The target is a PaaI family thioesterase from a Rhodocyclaceae bacterium.

Target sequence: MHLIRASMPVIEHGRTEIHVPHWDGVEQQHGFVHGGVVGMIADSAAGYAAMTVVPATASVLTVEYKMNLVAPADGEKLIARGSVLRPGRTLIVTRAEVFAVTDTRETLCALMQQTIMVMHGKAEK

Starting nanobody, numbered sequentially along the chain: QVQLVESGGGLVQPGRSLRLSCAASGYTLSNHITAWYRQAPGKQRELVASILPGGITIYADSVKGRFTISRDNGKNTVYLQMNSLKPEDTAVYYCNVGYGAYWGQGTQVTVSS

Folding the sequences together gives this model.
Amino acid sequence: MHLIRASMPVIEHGRTEIHVPHWDGVEQQHGFVHGGVVGMIADSAAGYAAMTVVPATASVLTVEYKMNLVAPADGEKLIARGSVLRPGRTLIVTRAEVFAVTDTRETLCALMQQTIMVMHGKAEK
Amino acid sequence: QVQLVESGGGLVQPGRSLRLSCAASGYTLSNHITAWYRQAPGKQRELVASILPGGITIYADSVKGRFTISRDNGKNTVYLQMNSLKPEDTAVYYCNVGYGAYWGQGTQVTVSS
């Protein structure tokens, strides 16, 4: 059973947003979303943002990242915002910011910066 | 050798349903992001839905509420259940693993009266 159904309402050149609805159905007895979930949506927002700036024949691979969990992921939903900081033919630098949202207030709960390698399609033929 | 094989496409009337399958060999899907993309004639390939290793699913706005991505780890297969199909959903649908690392050959979906 998939208790978290996220959406990606923003896909623009070098920029994405992933929206995760309130997670009451998957929360532990402590009421917090696991840091692993926060990390996965940050990684996905950044990865898909990088995909918007590479050729359709290319793929992307994260070669390093740093994530800071700076506040509890406590709110009605999470928004992960991925952006390309430095486009490039071989290496792309991205950032993802994860916000916990209550009503209209957003609180930053995680920040991730990634170095992404662009894997150009092999011209096998 | 990694292989991804899509199936389940076809011609259907608007409002009907199809279920696409992507079977993998040489690669374990449960440990990686898997996605469905689609490409309509004359358009760029676009993300439709993704499923993360933890089971979180991500949907493009154009399909949320109508499409459901799921994974059967025992069969090493990812599915796309497509309900309430519209002519705008007409495209070749591609299975993808690892942010573009591996692609299937594609399966055609045509929604037409």
């Amino acid at each position: 059973m998939h208790l978290i159904r996220a959406s990606m309402p923003v896909i623009e050149h070098g920029r994405t947003e992933i929206h995760v609805p309130h997670w009451d159905g998957v929360e532990q007895q402590h009421g917090f979303v696991h840091g692993g979930v926060v990390g996965m949506i940050a990684d996905s927002a950044a990865g898909y943002a990088a995909m918007t700036v590479v050729p359709a024949t290319a793929s992307v691979l994260t070669v390093e990242y740093k994530m800071n969990l700076v506040a509890p992921a406590d709110g009605e939903k999470l928004i992960a915002r991925g952006s390309v900081l430095r486009p490039g033919r071989t290496l792309i630098v991205t950032r993802a910011e994860v916000f916990a949202v209550t009503d209209t207030r957003e609180t930053l709960c995680a920040l991730m910066q990634q170095t992404i390698m662009v894997m150009h399609g092999k011209a096998e033929k | 050798q990694v292989q991804l094989v899509e199936s389940g496409g076809g011609l259907v009337q608007p409002g009907r349903s199809l279920r696409l399958s992507c079977a993998a060999s040489g690669y374990t899907l449960s440990n990686h992001i898997t996605a469905w993309y689609r490409q309509a004639p004359g358009k760029q390939r676009e993300l439709v839905a993704s499923i993360l290793p933890g089971g979180i699913t991500i949907y493009a706005d154009s399909v949320k509420g109508r499409f459901t991505i799921s994974r059967d780890n025992g069969k090493n297969t990812v599915y796309l259940q497509m309900n309430s199909l519209k002519p705008e959903d007409t495209a070749v649908y591609y299975c993808n693993v690892g942010y573009g690392a591996y692609w299937g050959q594609g399966t055609q979906v045509t929604v037409s009266s």

All structures here are computed, and every effect on binding is a judgment drawn from a predicted interface rather than a measurement.

## Variant 1: G100A

What does G100A do in the nanobody's CDR3?

Result: Predicted affinity is lower, and the starting nanobody remains the working design. G100 only grazes target M51 and S59, yet with alanine the binder cannot be placed reliably. The site may need glycine's small size or backbone freedom.

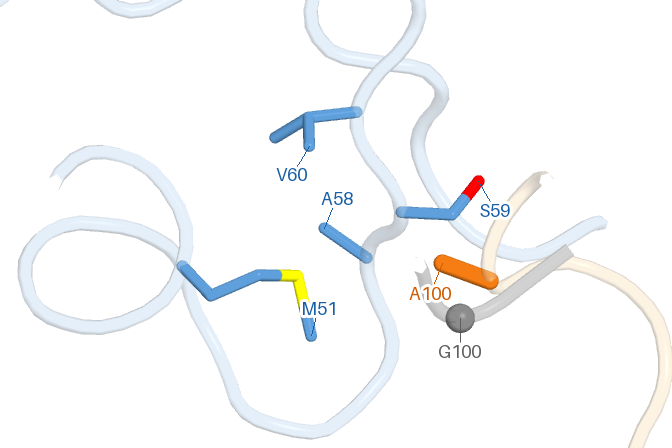
G100A on the earlier pose, with the old side chain gray, the new one orange, and target M51, A58, S59 and V60 blue. Only one of the repeated predictions is pictured each time, with dashes for its possible hydrogen bonds; the description keeps to bonds found in a majority of the models.

## Variant 2: Y99R

How does Y99R, next door in CDR3, fare?

Result: The variant is predicted to bind worse and is dropped. Y99 lies against target G47, Y48 and V60, hydrogen-bonds to S44, and pairs its backbone with V60. Arginine leaves the pose uncertain, perhaps because a flexible, charged chain cannot replace a flat ring here.

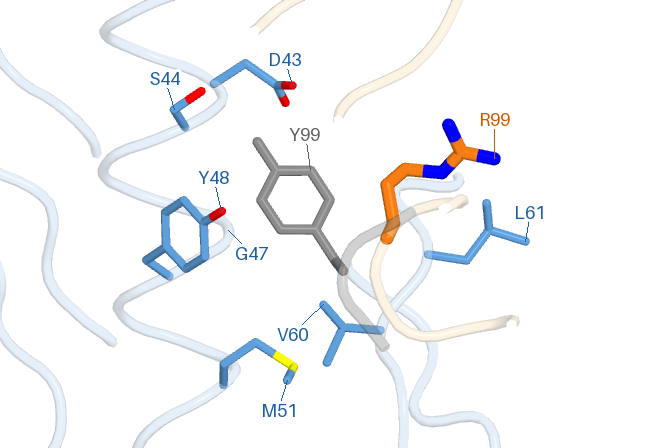
Y99R on the earlier pose, with target S44, G47, Y48 and V60.

## Variant 3: Y59I

What follows from Y59I in CDR2?

Result: The modelled interface improves, and Y59I enters the working design. Isoleucine gives up tyrosine's contact with target R5 but keeps the backbone hydrogen bonds to A6 and M8. Its branched side chain favors an extended backbone, which may support that pairing.

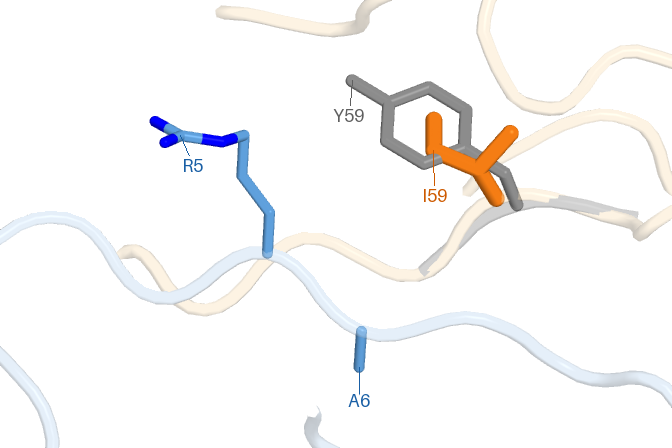
Y59I beside target R5 and A6.

## Variant 4: S30G

What is the effect of S30G in CDR1?

Result: Predicted affinity is much lower, so serine stays. S30 has no lasting contact with the target, yet glycine leaves no dependable pose. The contacts do not explain this, though a looser loop is one possibility.

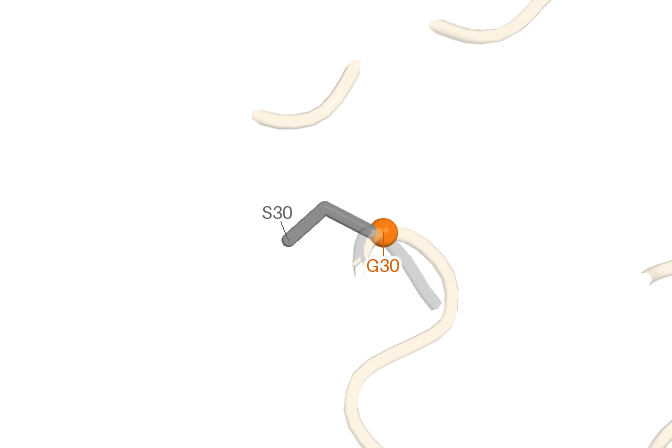
S30G, with no target residue close enough to draw.

## Variant 5: I56M/G100W

How does I56M/G100W, spanning CDR2 and CDR3, fare?

Result: The modelled interface deteriorates sharply, and neither substitution is kept. I56 sits against hydrophobic target residues I4, V37, M40 and I41, while G100 brushes M51, A58 and S59. The variant has no reliable placement. Tryptophan's bulk is a plausible cause, but methionine may contribute too.

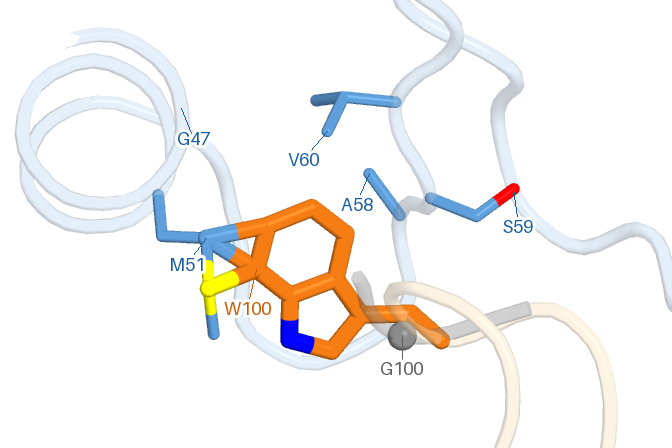
G100W with target G47, M51, A58, S59 and V60.

## Variant 6: S50P/A101M

What happens with S50P in CDR2 and A101M in CDR3?

Result: This pair is predicted to bind better, and both substitutions join the working design. Proline loses serine's hydrogen bond to target Y48 but still rests against it. Methionine, like alanine, only skims target S59, and binder I58 gains contact with target A6. Proline may stiffen CDR2 while offering Y48 a nonpolar surface, but the credit cannot be divided between the two changes.

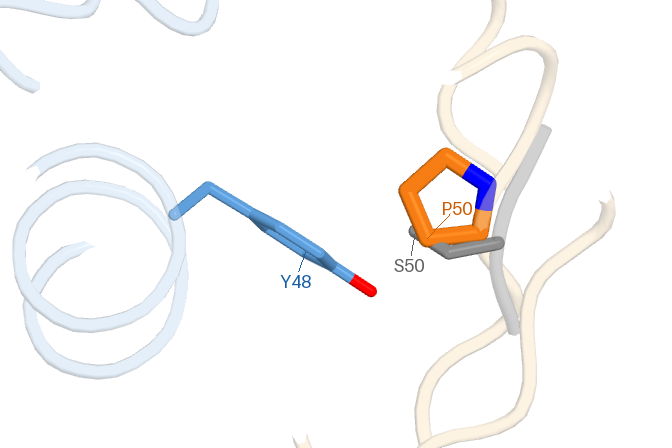
S50P beside target Y48.

## Variant 7: I58A

What does I58A do in CDR2?

Result: It is computed to be strongly unfavorable, and isoleucine is retained. I58 nestles among target A6, S7, M8 and I18. With alanine the pose becomes uncertain, probably because a lone methyl group cannot fill this largely nonpolar space.

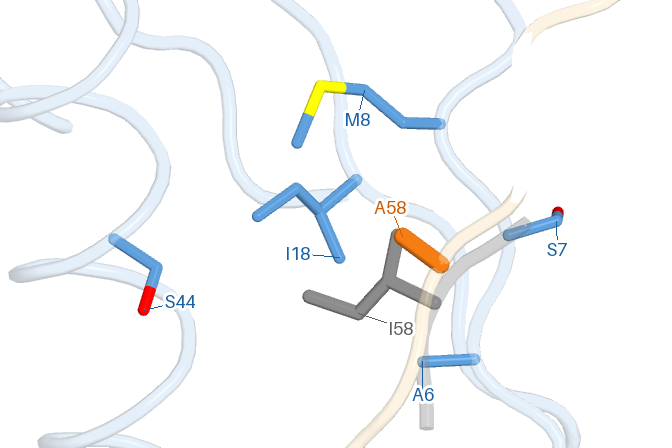
I58A with target A6, S7, M8 and I18.

## Variant 8: L52T/I56V

How does the CDR2 pair L52T/I56V fare?

Result: Predicted affinity is far lower, and the pair is discarded. In the working design, L52 meets target M40 and S44, and I56 meets I4. The variant has no trustworthy pose. Both substitutions remove hydrophobic bulk, which may matter, although their separate effects are unknown.

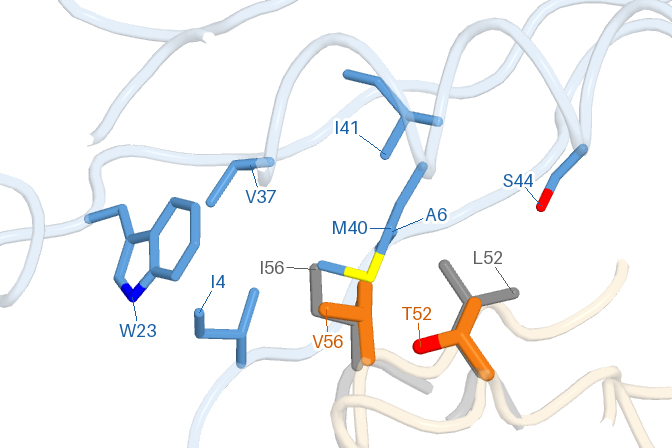
L52T/I56V on the earlier pose, with target I4, V37, M40 and S44.

## Variant 9: Y99V

What follows from Y99V in CDR3?

Result: The variant is predicted to bind much worse, so tyrosine stays. Y99 now spans target G47, Y48, M51 and V60. Valine yields no reliable pose and is probably too short to cover that surface.

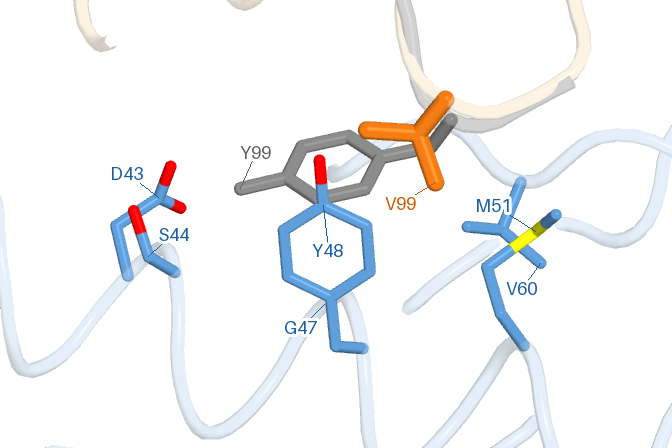
Y99V on the earlier pose, with target G47, Y48, M51 and V60.

## Variant 10: G100A

What does G100A do in the current working design?

Result: The modelled interface deteriorates greatly, and glycine is kept. Its light contacts with target M51, A58 and S59 again give way to an uncertain pose. The intervening substitutions have not made this added methyl group acceptable.

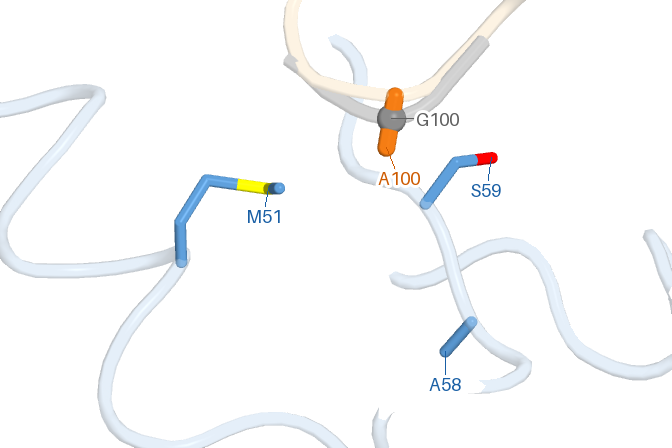
G100A with target M51, A58 and S59.

## Variant 11: P50D

What is the effect of P50D in CDR2?

Result: Predicted affinity is much lower, and proline remains. P50 lies against target Y48, whereas the aspartate variant cannot be placed with confidence. Serine and proline both permit a pose, so the likely difficulty is burying a negative charge beside the aromatic ring.

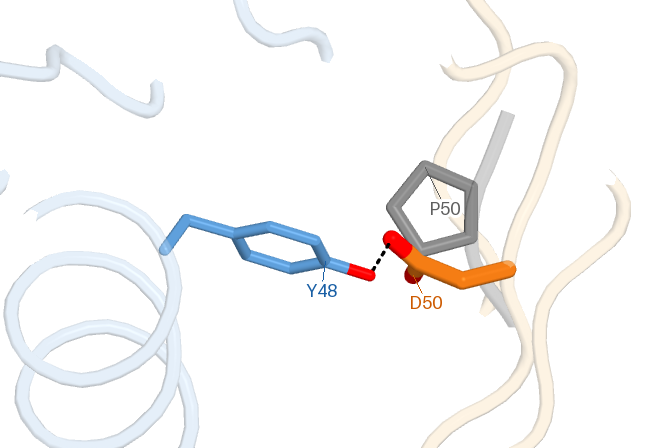
P50D beside target Y48.

## Variant 12: Y99G

How does Y99G in CDR3 fare?

Result: It is computed to be unfavorable and is not carried forward. The binder adopts a different pose, losing this position's contacts with target G47, Y48, M51 and V60. Its backbone pairs with target H13 instead of V60, suggesting that the tyrosine side chain helps fix the nanobody's orientation.

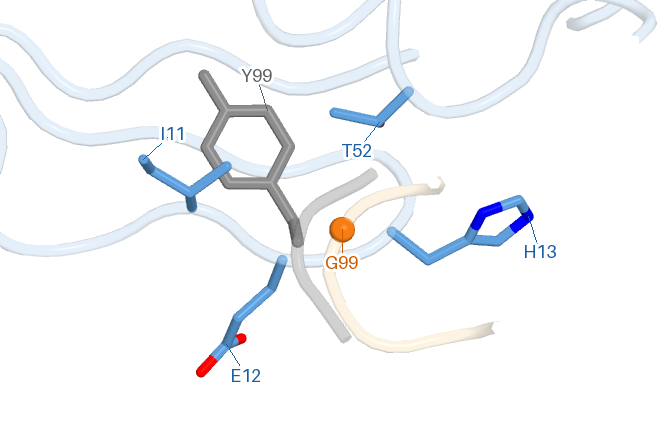
Y99G with the old binder laid onto the variant's pose, near target I11, E12, H13 and T52.

## Variant 13: Y99L

What happens with Y99L in CDR3?

Result: Predicted affinity is far lower, and the working design is unchanged. Tyrosine's contacts from target G47 to V60 are replaced by no dependable arrangement. Leucine is sizeable and hydrophobic, so the site seems to want something more specific, such as tyrosine's flat ring or hydroxyl group.

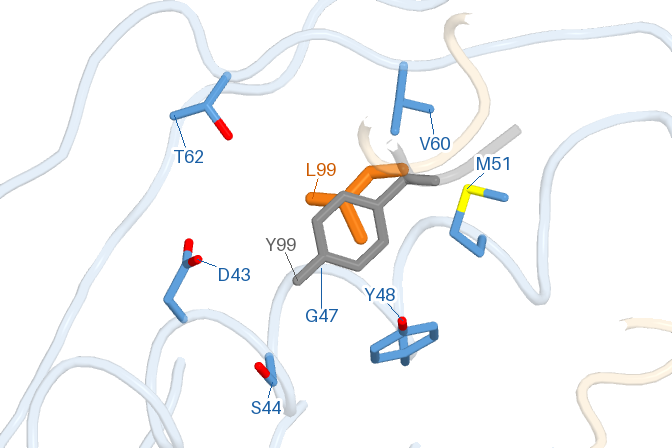
Y99L with target G47, Y48, M51 and V60.

## Variant 14: G100K

What does G100K do in CDR3?

Result: This variant is predicted to bind far worse and is set aside. Lysine puts a long, charged chain where glycine just reaches target M51, A58 and S59, and the pose is unresolved. As with alanine, crowding or a restricted backbone could be responsible.

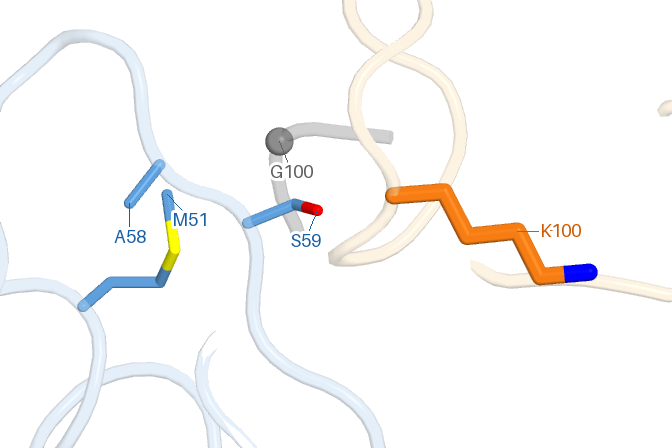
G100K on the earlier pose, with target M51, A58 and S59.

## Variant 15: N31K

What follows from N31K in CDR1?

Result: Predicted affinity is higher, and N31K is added to the working design. Neither asparagine nor lysine makes a persistent contact with the target, so the contacts do not account for the gain. An indirect effect of charge or loop shape is possible.

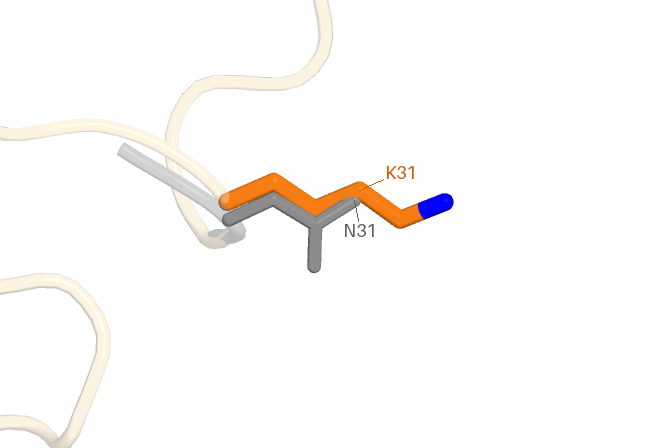
N31K, with no target residue close enough to draw.

## Variant 16: L52F

How does L52F in CDR2 fare?

Result: It is computed to be highly unfavorable, so leucine stays. L52 rests on target M40, while phenylalanine leaves the binder without a reliable pose. The larger, rigid ring may not fit against this helix.

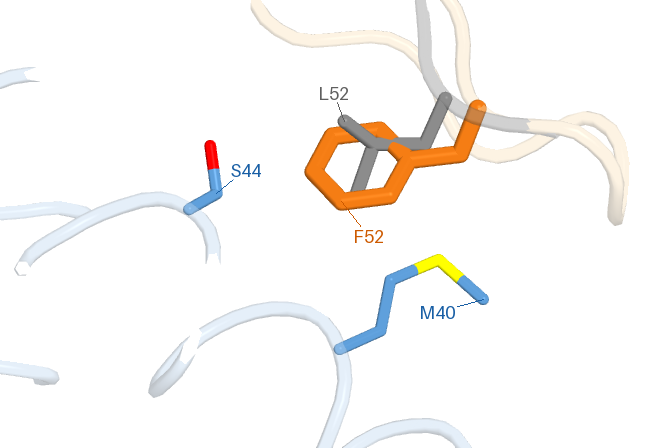
L52F with target M40 and S44.

## Variant 17: P50S/M101G

What happens with P50S in CDR2 and M101G in CDR3?

Result: The modelled interface deteriorates sharply, and both substitutions are rejected. Serine still contacts target Y48. Glycine keeps methionine's faint contact with target S59 but loses the one with K122. Binder I58 loses target A6, while binder I56 gains target M40 and binder Y99 regains its hydrogen bond to target S44. These mixed changes do not explain the size of the loss. Both substitutions could loosen the backbone, but neither is tested alone.

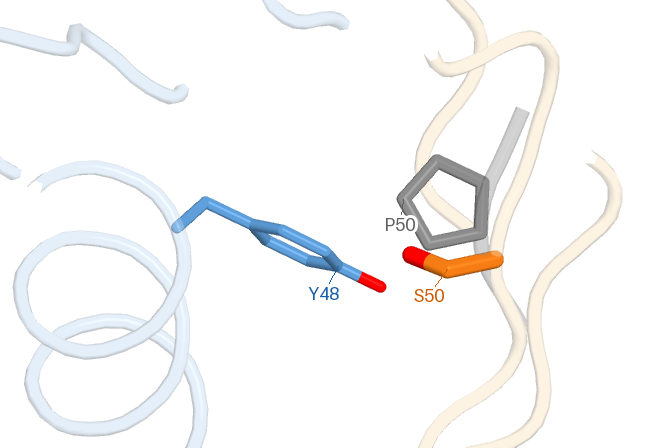
P50S beside target Y48.

## The final design

The best design carries N31K/S50P/Y59I/A101M and is predicted to bind far better than the starting nanobody, with a confidently modelled interface.

Final sequence: QVQLVESGGGLVQPGRSLRLSCAASGYTLSKHITAWYRQAPGKQRELVAPILPGGITIIADSVKGRFTISRDNGKNTVYLQMNSLKPEDTAVYYCNVGYGMYWGQGTQVTVSS

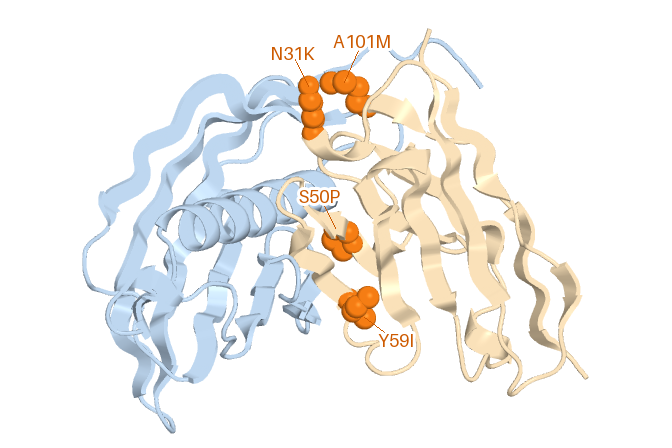
The final complex, with the target pale blue, the binder pale orange, and side chains that differ from the start as orange spheres.

## What this target wants

The predictions favor a binder that pairs its backbone with the target at two sites. Binder T57, I59 and D61 hydrogen-bond along target I4, A6 and M8, and binder Y99 does so with target V60. At position 59, isoleucine is preferred to tyrosine.

Between these sites, the predictions favor closely fitted, mostly nonpolar side chains. Binder I58 fills the space by target A6, M8 and I18, L52 meets target M40, and I56 meets target I4 and V37. Binder I33, L47, P50 and Y99 surround target Y48. In CDR3, tyrosine at 99 and glycine at 100 outperform every replacement tried. M101 is favored together with P50, and S30 and K31 are preferred despite making no steady contact.

The changes to avoid, by these predictions, are a side chain at 100, a non-aromatic residue at 99, a negative charge at 50, a small residue at 58, phenylalanine at 52, shrinking 52 and 56 together, and glycine at 30.